# Editing a minibinder against MsrB

The target is the peptide methionine sulfoxide reductase MsrB of Acinetobacter baumannii, an enzyme that repairs oxidised methionine. The site is a patch of strands and loops that mixes aromatic, sulfur-containing and charged side chains.

Target sequence: MGKVNKTDREWQRELSPEEYRITRQKGTEPAFTGQYWNTKQHGTYVCRCCGAELFSSDAKYDSGCGWPSFFRPLNGSVIDEHEDLTHGMVRTEIVCHDCEAHLGHVFEDGPQPTGLRYCVNSASLQLKTQEKNDEETYP

Starting binder, 93 residues: DKEEEKELKEILKQLSIKELSILNKAAYKFLKKMGPVEKNQEEITEAMSLPYPESIVYFFRVLKEPKDKKAFLEHVKKVKEAIKKGDYKKFLQ

Predicted starting complex, target first:
């Protein structure tokens, strides 16, 4: 049993049908339709399901793929990785460590410094905003 | 068609990552207007996340009719030229 102890019914009650489909049933939101794919606001992206802090806006960049993309997580312990062979593809699924919410996938075509692209469904995230006064607010 | 796929791949090799991201969005929008594909919408959505140019080649491969594959390749060529001229926004709408 993970850190978060909720039943499937509790998740269904707390999440919209689309959020549930994506985070609990490993769905994918359509490209360019989610809340955060072109967001430039500063803050911390937390897990939509459990509130765990996952990504900083400082690591967010515009990959052009139609989903929010990050070149690193907040730290090495917030995200778990699993092999994903669905759809005839070989990908690495990323999930929230605390509640196992499906987040999306990680790829090796990202920018420096990591070379990684964490490609994440907006429906799996919630932005906790903070005000920044910095001309380079978006990398 | 193998020859058209080879031509597509050669075109994609000539493009920067930024140009490929523009082309990918335009190609996806064009694909949605095309005729029958061999994969369902969910699989098309999943392919959109793949690294460039792999996603664009995937879009080409899933078109069922040879005429649609030819139209897709011609569209890629038009978008490539528009990217060079800075006049590509019409393909993103």
């Amino acid at each position: 049993m993970g850190k978060v102890n909720k039943t499937d019914r509790e998740w269904q009650r707390e999440l919209s049908p689309e959020e549930y489909r994506i985070t609990r049933q490993k769905g994918t939101e359509p490209a360019f339709t989610g809340q955060y794919w072109n967001t430039k606001q500063h803050g911390t992206y937390v897990c939509r399901c459990c509130g765990a802090e996952l990504f900083s806006s400082d690591a967010k960049y515009d990959s052009g793929c139609g989903w929010p993309s990050f070149f690193r997580p907040l730290n090495g312990s917030v995200i778990d990785e699993h092999e994903d062979l669905t759809h005839g593809m070989v990908r690495t699924e990323i999930v929230c460590h605390d509640c196992e919410a499906h987040l999306g996938h990680v790829f090796e075509d990202g920018p420096q410094p990591t070379g990684l692209r964490y490609c994440v469904n907006s429906a799996s995230l919630q932005l906790k905003t903070q005000e920044k006064n910095d001309e380079e607010t978006y990398p | 068609d193998k020859e058209e796929e080879k031509e597509l791949k050669e075109i994609l090799k000539q493009l920067s990552i930024k140009e490929l991201s523009i082309l990918n969005k335009a190609a996806y929008k064009f694909l949605k207007k095309m005729g029958p594909v061999e994969k369902n919408q969910e699989e098309i959505t999943e392919a959109m996340s793949l690294p460039y140019p792999e996603s664009i080649v995937y879009f080409f491969r899933v078109l069922k009719e040879p005429k649609d594959k030819k139209a897709f390749l011609e569209h890629v060529k038009k978008v490539k030229e528009a990217i060079k001229k800075g006049d590509y926004k019409k393909f993103l709408q």

Nothing here comes from measurement; every structure and outcome is computed. Each round edits the reference, the best design so far, and edits carry forward only when the variant replaces it.

## Helices 2, 3 and 4

Problem 1. Does E46L improve, impair or maintain binding?

Solution. It likely impairs it. On binder helix 3, E46 hydrogen-bonds to target T28, forms a salt bridge with R91 and rests against H87 and M89. Leucine can make neither polar interaction, a plausible cause, although the variant cannot be placed reliably on the target.

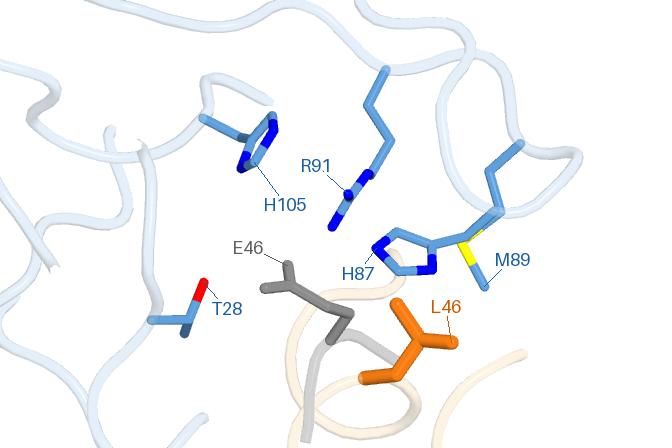
E46L is shown with the old side chain gray, the new one orange, and target T28, H87, M89, R91 and H105 blue. Throughout, dashed lines are the polar contacts of just the one model drawn; only those that persist from model to model count as bonds in the text.

Problem 2. Should we expect Y58L to boost binding?

Solution. No, expect a slight decline. Either side chain on helix 4 only grazes target M89. Binder T45 gains target P30 while binder K25 loses target F32, so the cost may be indirect.

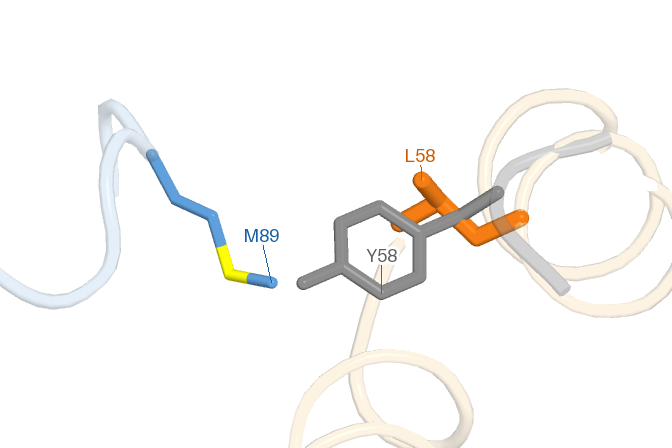
Y58L is shown beside target M89.

Problem 3. Would K32Q bind any differently from the reference?

Solution. No, predicted binding is essentially the same. Neither residue at this helix 2 position keeps hold of the target. Gains elsewhere, including a salt bridge from binder K18 to target D62, bring no evident benefit.

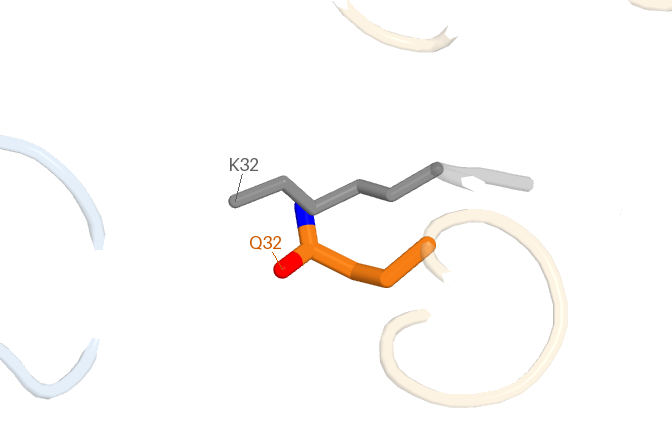
K32Q is shown with no target residue close enough to draw.

## Around the loop between helices 3 and 4

Problem 4. Is the effect of Y52L on affinity positive, negative or null?

Solution. Roughly null, as modelled. At the start of helix 4, Y52 hydrogen-bonds to the backbone of target S63, G64 and C65. Leucine lacks the hydroxyl and merely brushes target D109. A new bond from binder S21 to the target G64 backbone may compensate.

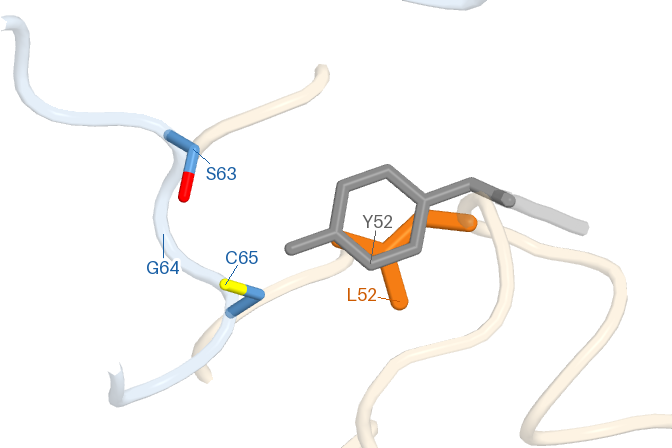
Y52L is shown with target S63, G64 and C65.

Problem 5. How would you summarise the binding consequence of P51H?

Solution. Predicted binding is about unaltered. The loop proline lies against target F107 and D109. Histidine gives up F107 but hydrogen-bonds to D109, apparently an even trade.

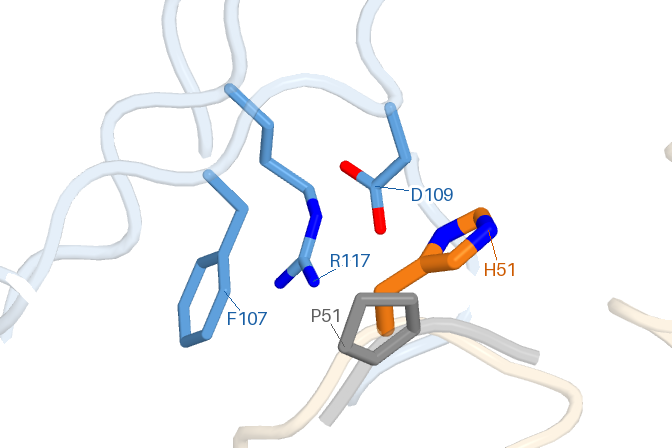
P51H is shown with target F107, D109 and R117.

Problem 6. Does E43Q+P51Y improve, impair or maintain binding?

Solution. It likely impairs it. On helix 3, E43 leans on target H87, which glutamine only skims. Tyrosine at 51 keeps target D109 but loses F107. Looser packing may be responsible, but neither edit is tested alone.

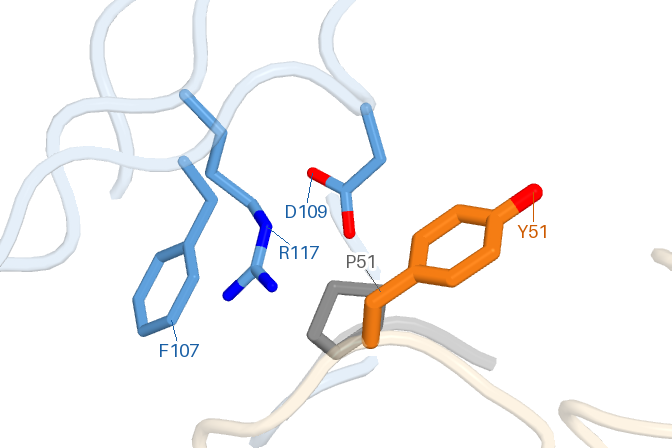
P51Y is shown with target F107, D109 and R117.

Problem 7. Should we expect E43F to boost binding?

Solution. No, expect little change. Position 43 exchanges target H87 for M89, a reasonable partner for an aromatic ring, while binder E42 gains a hydrogen bond to H87. The starting design remains the reference.

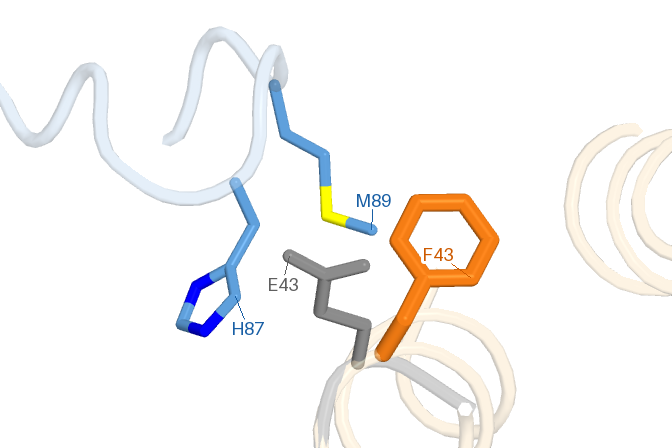
E43F is shown with target H87 and M89.

Problem 8. Would I17P+S49H bind any differently from the reference?

Solution. Yes, it is predicted to bind more strongly, and it becomes the reference. In the binder loop, S49 touches target W67 and F107, with a backbone hydrogen bond to R117. The larger histidine fits against target T28, W67 and C119, hydrogen-bonds to H105 and makes a backbone bond to R91.

On helix 2, I17 has no lasting contact, and proline only just reaches target D109. The contacts suggest that histidine fills a pocket better, but this round cannot apportion the credit.

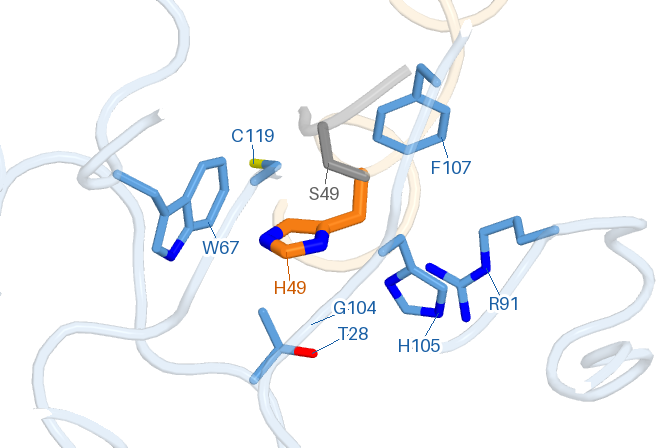
S49H is shown among target T28, W67, R91, H105, F107 and C119.

## Helix 2 and the target's F32

Problem 9. Is the effect of K25F on affinity positive, negative or null?

Solution. Negative, by prediction. Both side chains meet target F32, but with phenylalanine present, binder Y28 loses its own contact with that ring. Lysine's flexible chain may share the surface more easily than a rigid aromatic does.

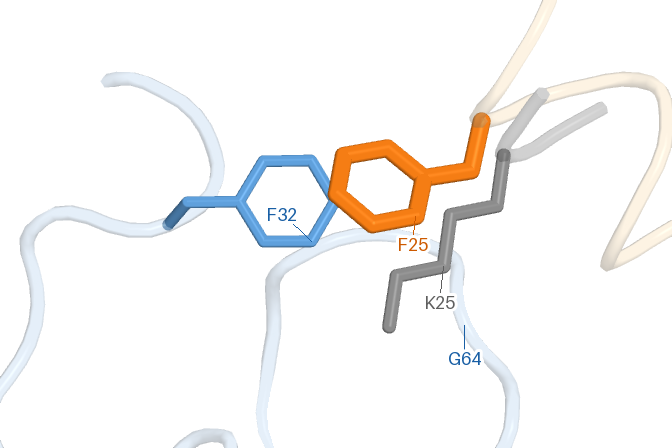
K25F is shown with target F32 and G64.

## In and around the target's W67 pocket

Problem 10. How would you summarise the binding consequence of H49S?

Solution. Predicted binding is probably reduced. Serine recovers its contacts with target F107 and R117 but gives up T28, R91, H105 and C119. Because binder P17 stays, this reversal isolates position 49 and suggests, with some doubt, that histidine contributes to the gain in round 8.

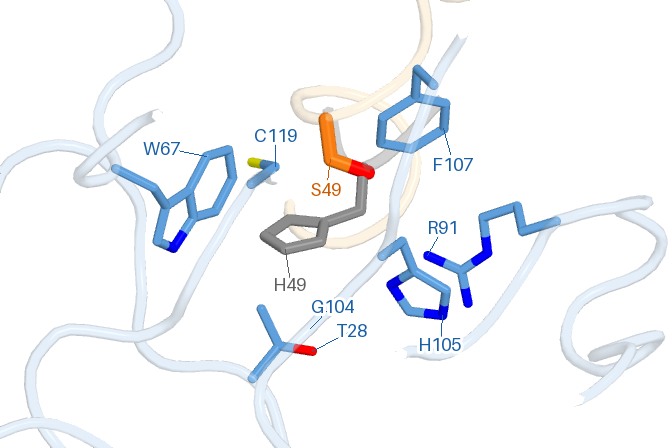
H49S is shown among target T28, W67, R91, H105, F107 and C119.

Problem 11. Does P53K improve, impair or maintain binding?

Solution. It improves predicted binding greatly, and K53 joins P17 and H49 in the reference. Neither proline nor lysine here on helix 4 engages the target consistently, so contacts do not explain the result. Removing proline's backbone constraint might let the helix and adjoining loop settle better.

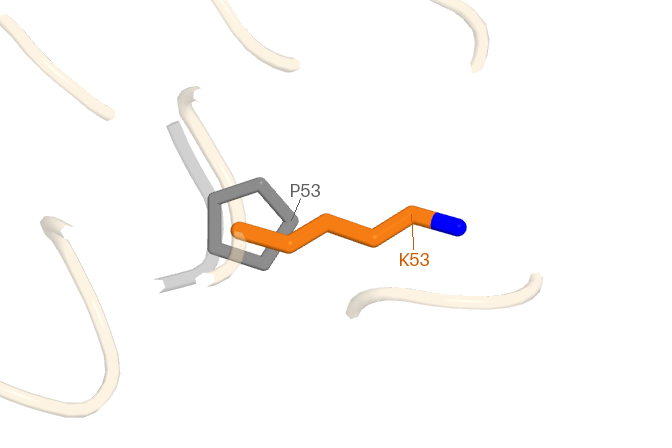
P53K is shown with no target residue close enough to draw.

Problem 12. Should we expect H49M to boost binding?

Solution. Yes, a slight boost is predicted, and M49 enters the reference. Methionine loses histidine's contact with target T28 and its hydrogen bond to H105. It keeps the backbone bond to R91 and nestles among W67, H105, F107 and C119. A flexible, sulfur-containing chain plausibly suits this aromatic lining well enough to outweigh the lost bond.

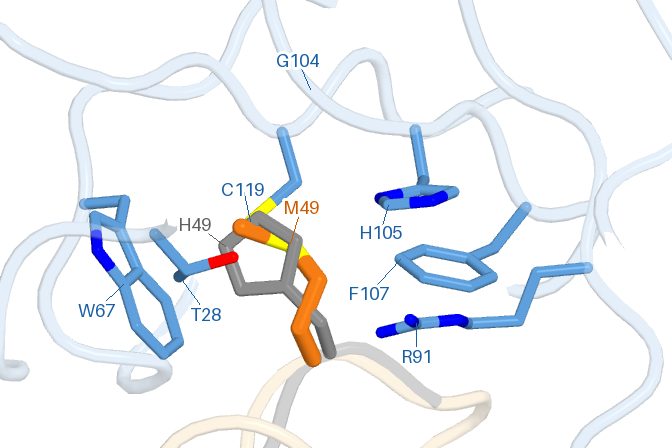
H49M is shown among target T28, W67, R91, H105, F107 and C119.

Problem 13. Would P36K+M49D bind any differently from the reference?

Solution. Yes, more weakly, as modelled. Loop position 36 has no stable target partner before or after. Aspartate at 49 gains a salt bridge with target R91 and a hydrogen bond to H105, but loses F107 and C119. Burying a charge may cost more than those bonds repay, though P36K could also contribute.

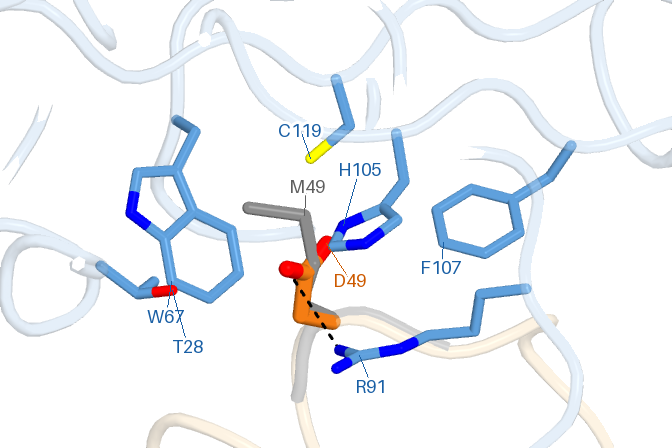
M49D is shown among target T28, W67, R91, H105, F107 and C119.

## Helix 3 and its neighbours

Problem 14. Is the effect of T45S on affinity positive, negative or null?

Solution. The computed effect is about null. Threonine sits against target T28, whereas serine hydrogen-bonds to the backbone of target A31. Binder E46 picks up packing with T28, perhaps covering the loss.

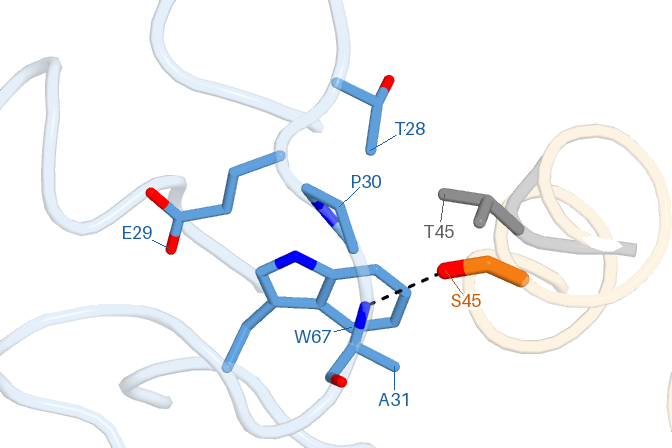
T45S is shown with target T28, E29, P30, A31 and W67.

Problem 15. How would you summarise the binding consequence of A47I?

Solution. Expected binding is essentially unaltered. Alanine and isoleucine both make only glancing contact with target M89, so the extra bulk finds little use. Binder K25 loses target F32 without evident cost.

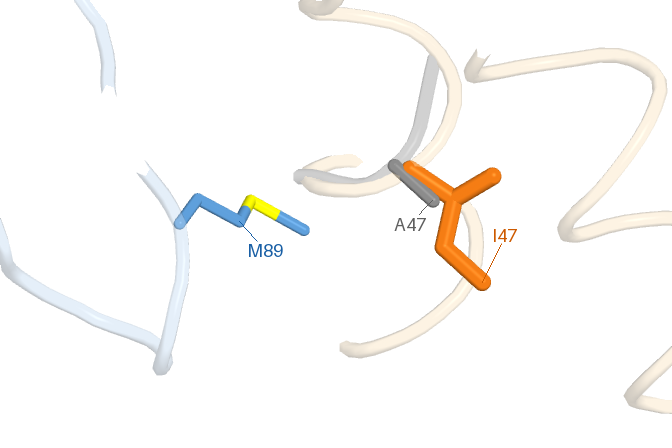
A47I is shown beside target M89.

Problem 16. Does M48I+Y58K improve, impair or maintain binding?

Solution. It likely impairs it. Binder M48 rests on target W67, whereas isoleucine meets H87, M89 and R91, suggesting a shifted pose. Position 58 loses its faint touch on target M89, and binder T45 and E46 lose, respectively, their packing and hydrogen bond with target T28. The shift may explain the decline, and either edit could cause it.

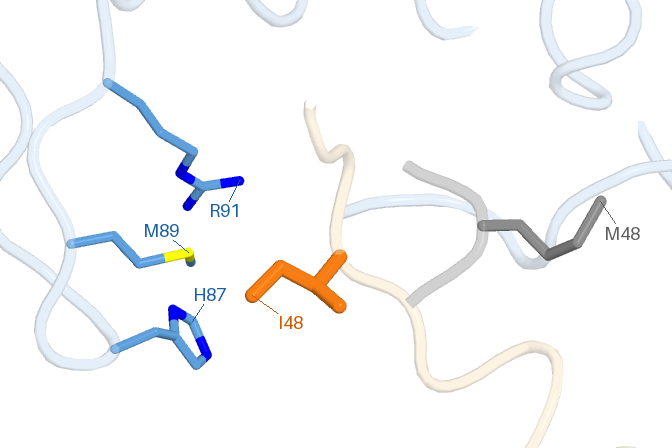
M48I is shown with target H87, M89 and R91, the old binder laid onto the new pose.

## The whole interface

The best design is the reference from round 12. It carries I17P+S49M+P53K and is predicted to bind far better than the start.

Final sequence: DKEEEKELKEILKQLSPKELSILNKAAYKFLKKMGPVEKNQEEITEAMMLPYKESIVYFFRVLKEPKDKKAFLEHVKKVKEAIKKGDYKKFLQ

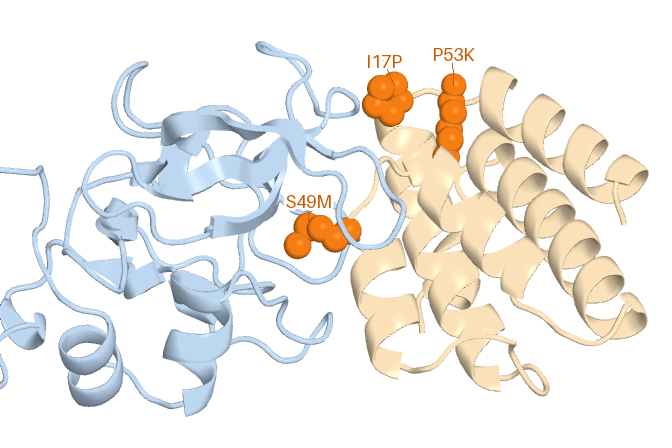
The final complex is shown with the target pale blue, the binder pale orange and side chains that differ from the start as orange spheres.

The predictions favor an interface built on binder helix 3 and the following loop. Position 49 does best with a side chain that fills the target's W67, H105, F107 and C119 pocket: methionine slightly ahead of histidine, and histidine probably ahead of serine. Position 46 favors glutamate, which pairs with target T28 and R91.

Around this core, binder M48, L50 and P51 supply nonpolar contact with target W67, M89 and F107, respectively. Binder K25 and Y28 share target F32, while binder P17 and Y52 meet target D109. Lysine is strongly favored over proline at 53, despite having no lasting target contact. The single edits tried at binder positions 32, 43, 45, 47, 51 and 52 make little difference.

The predictions argue against leucine at 46, phenylalanine at 25 and, mildly, leucine at 58. They also disfavor E43Q+P51Y, P36K+M49D and M48I+Y58K, though only as pairs.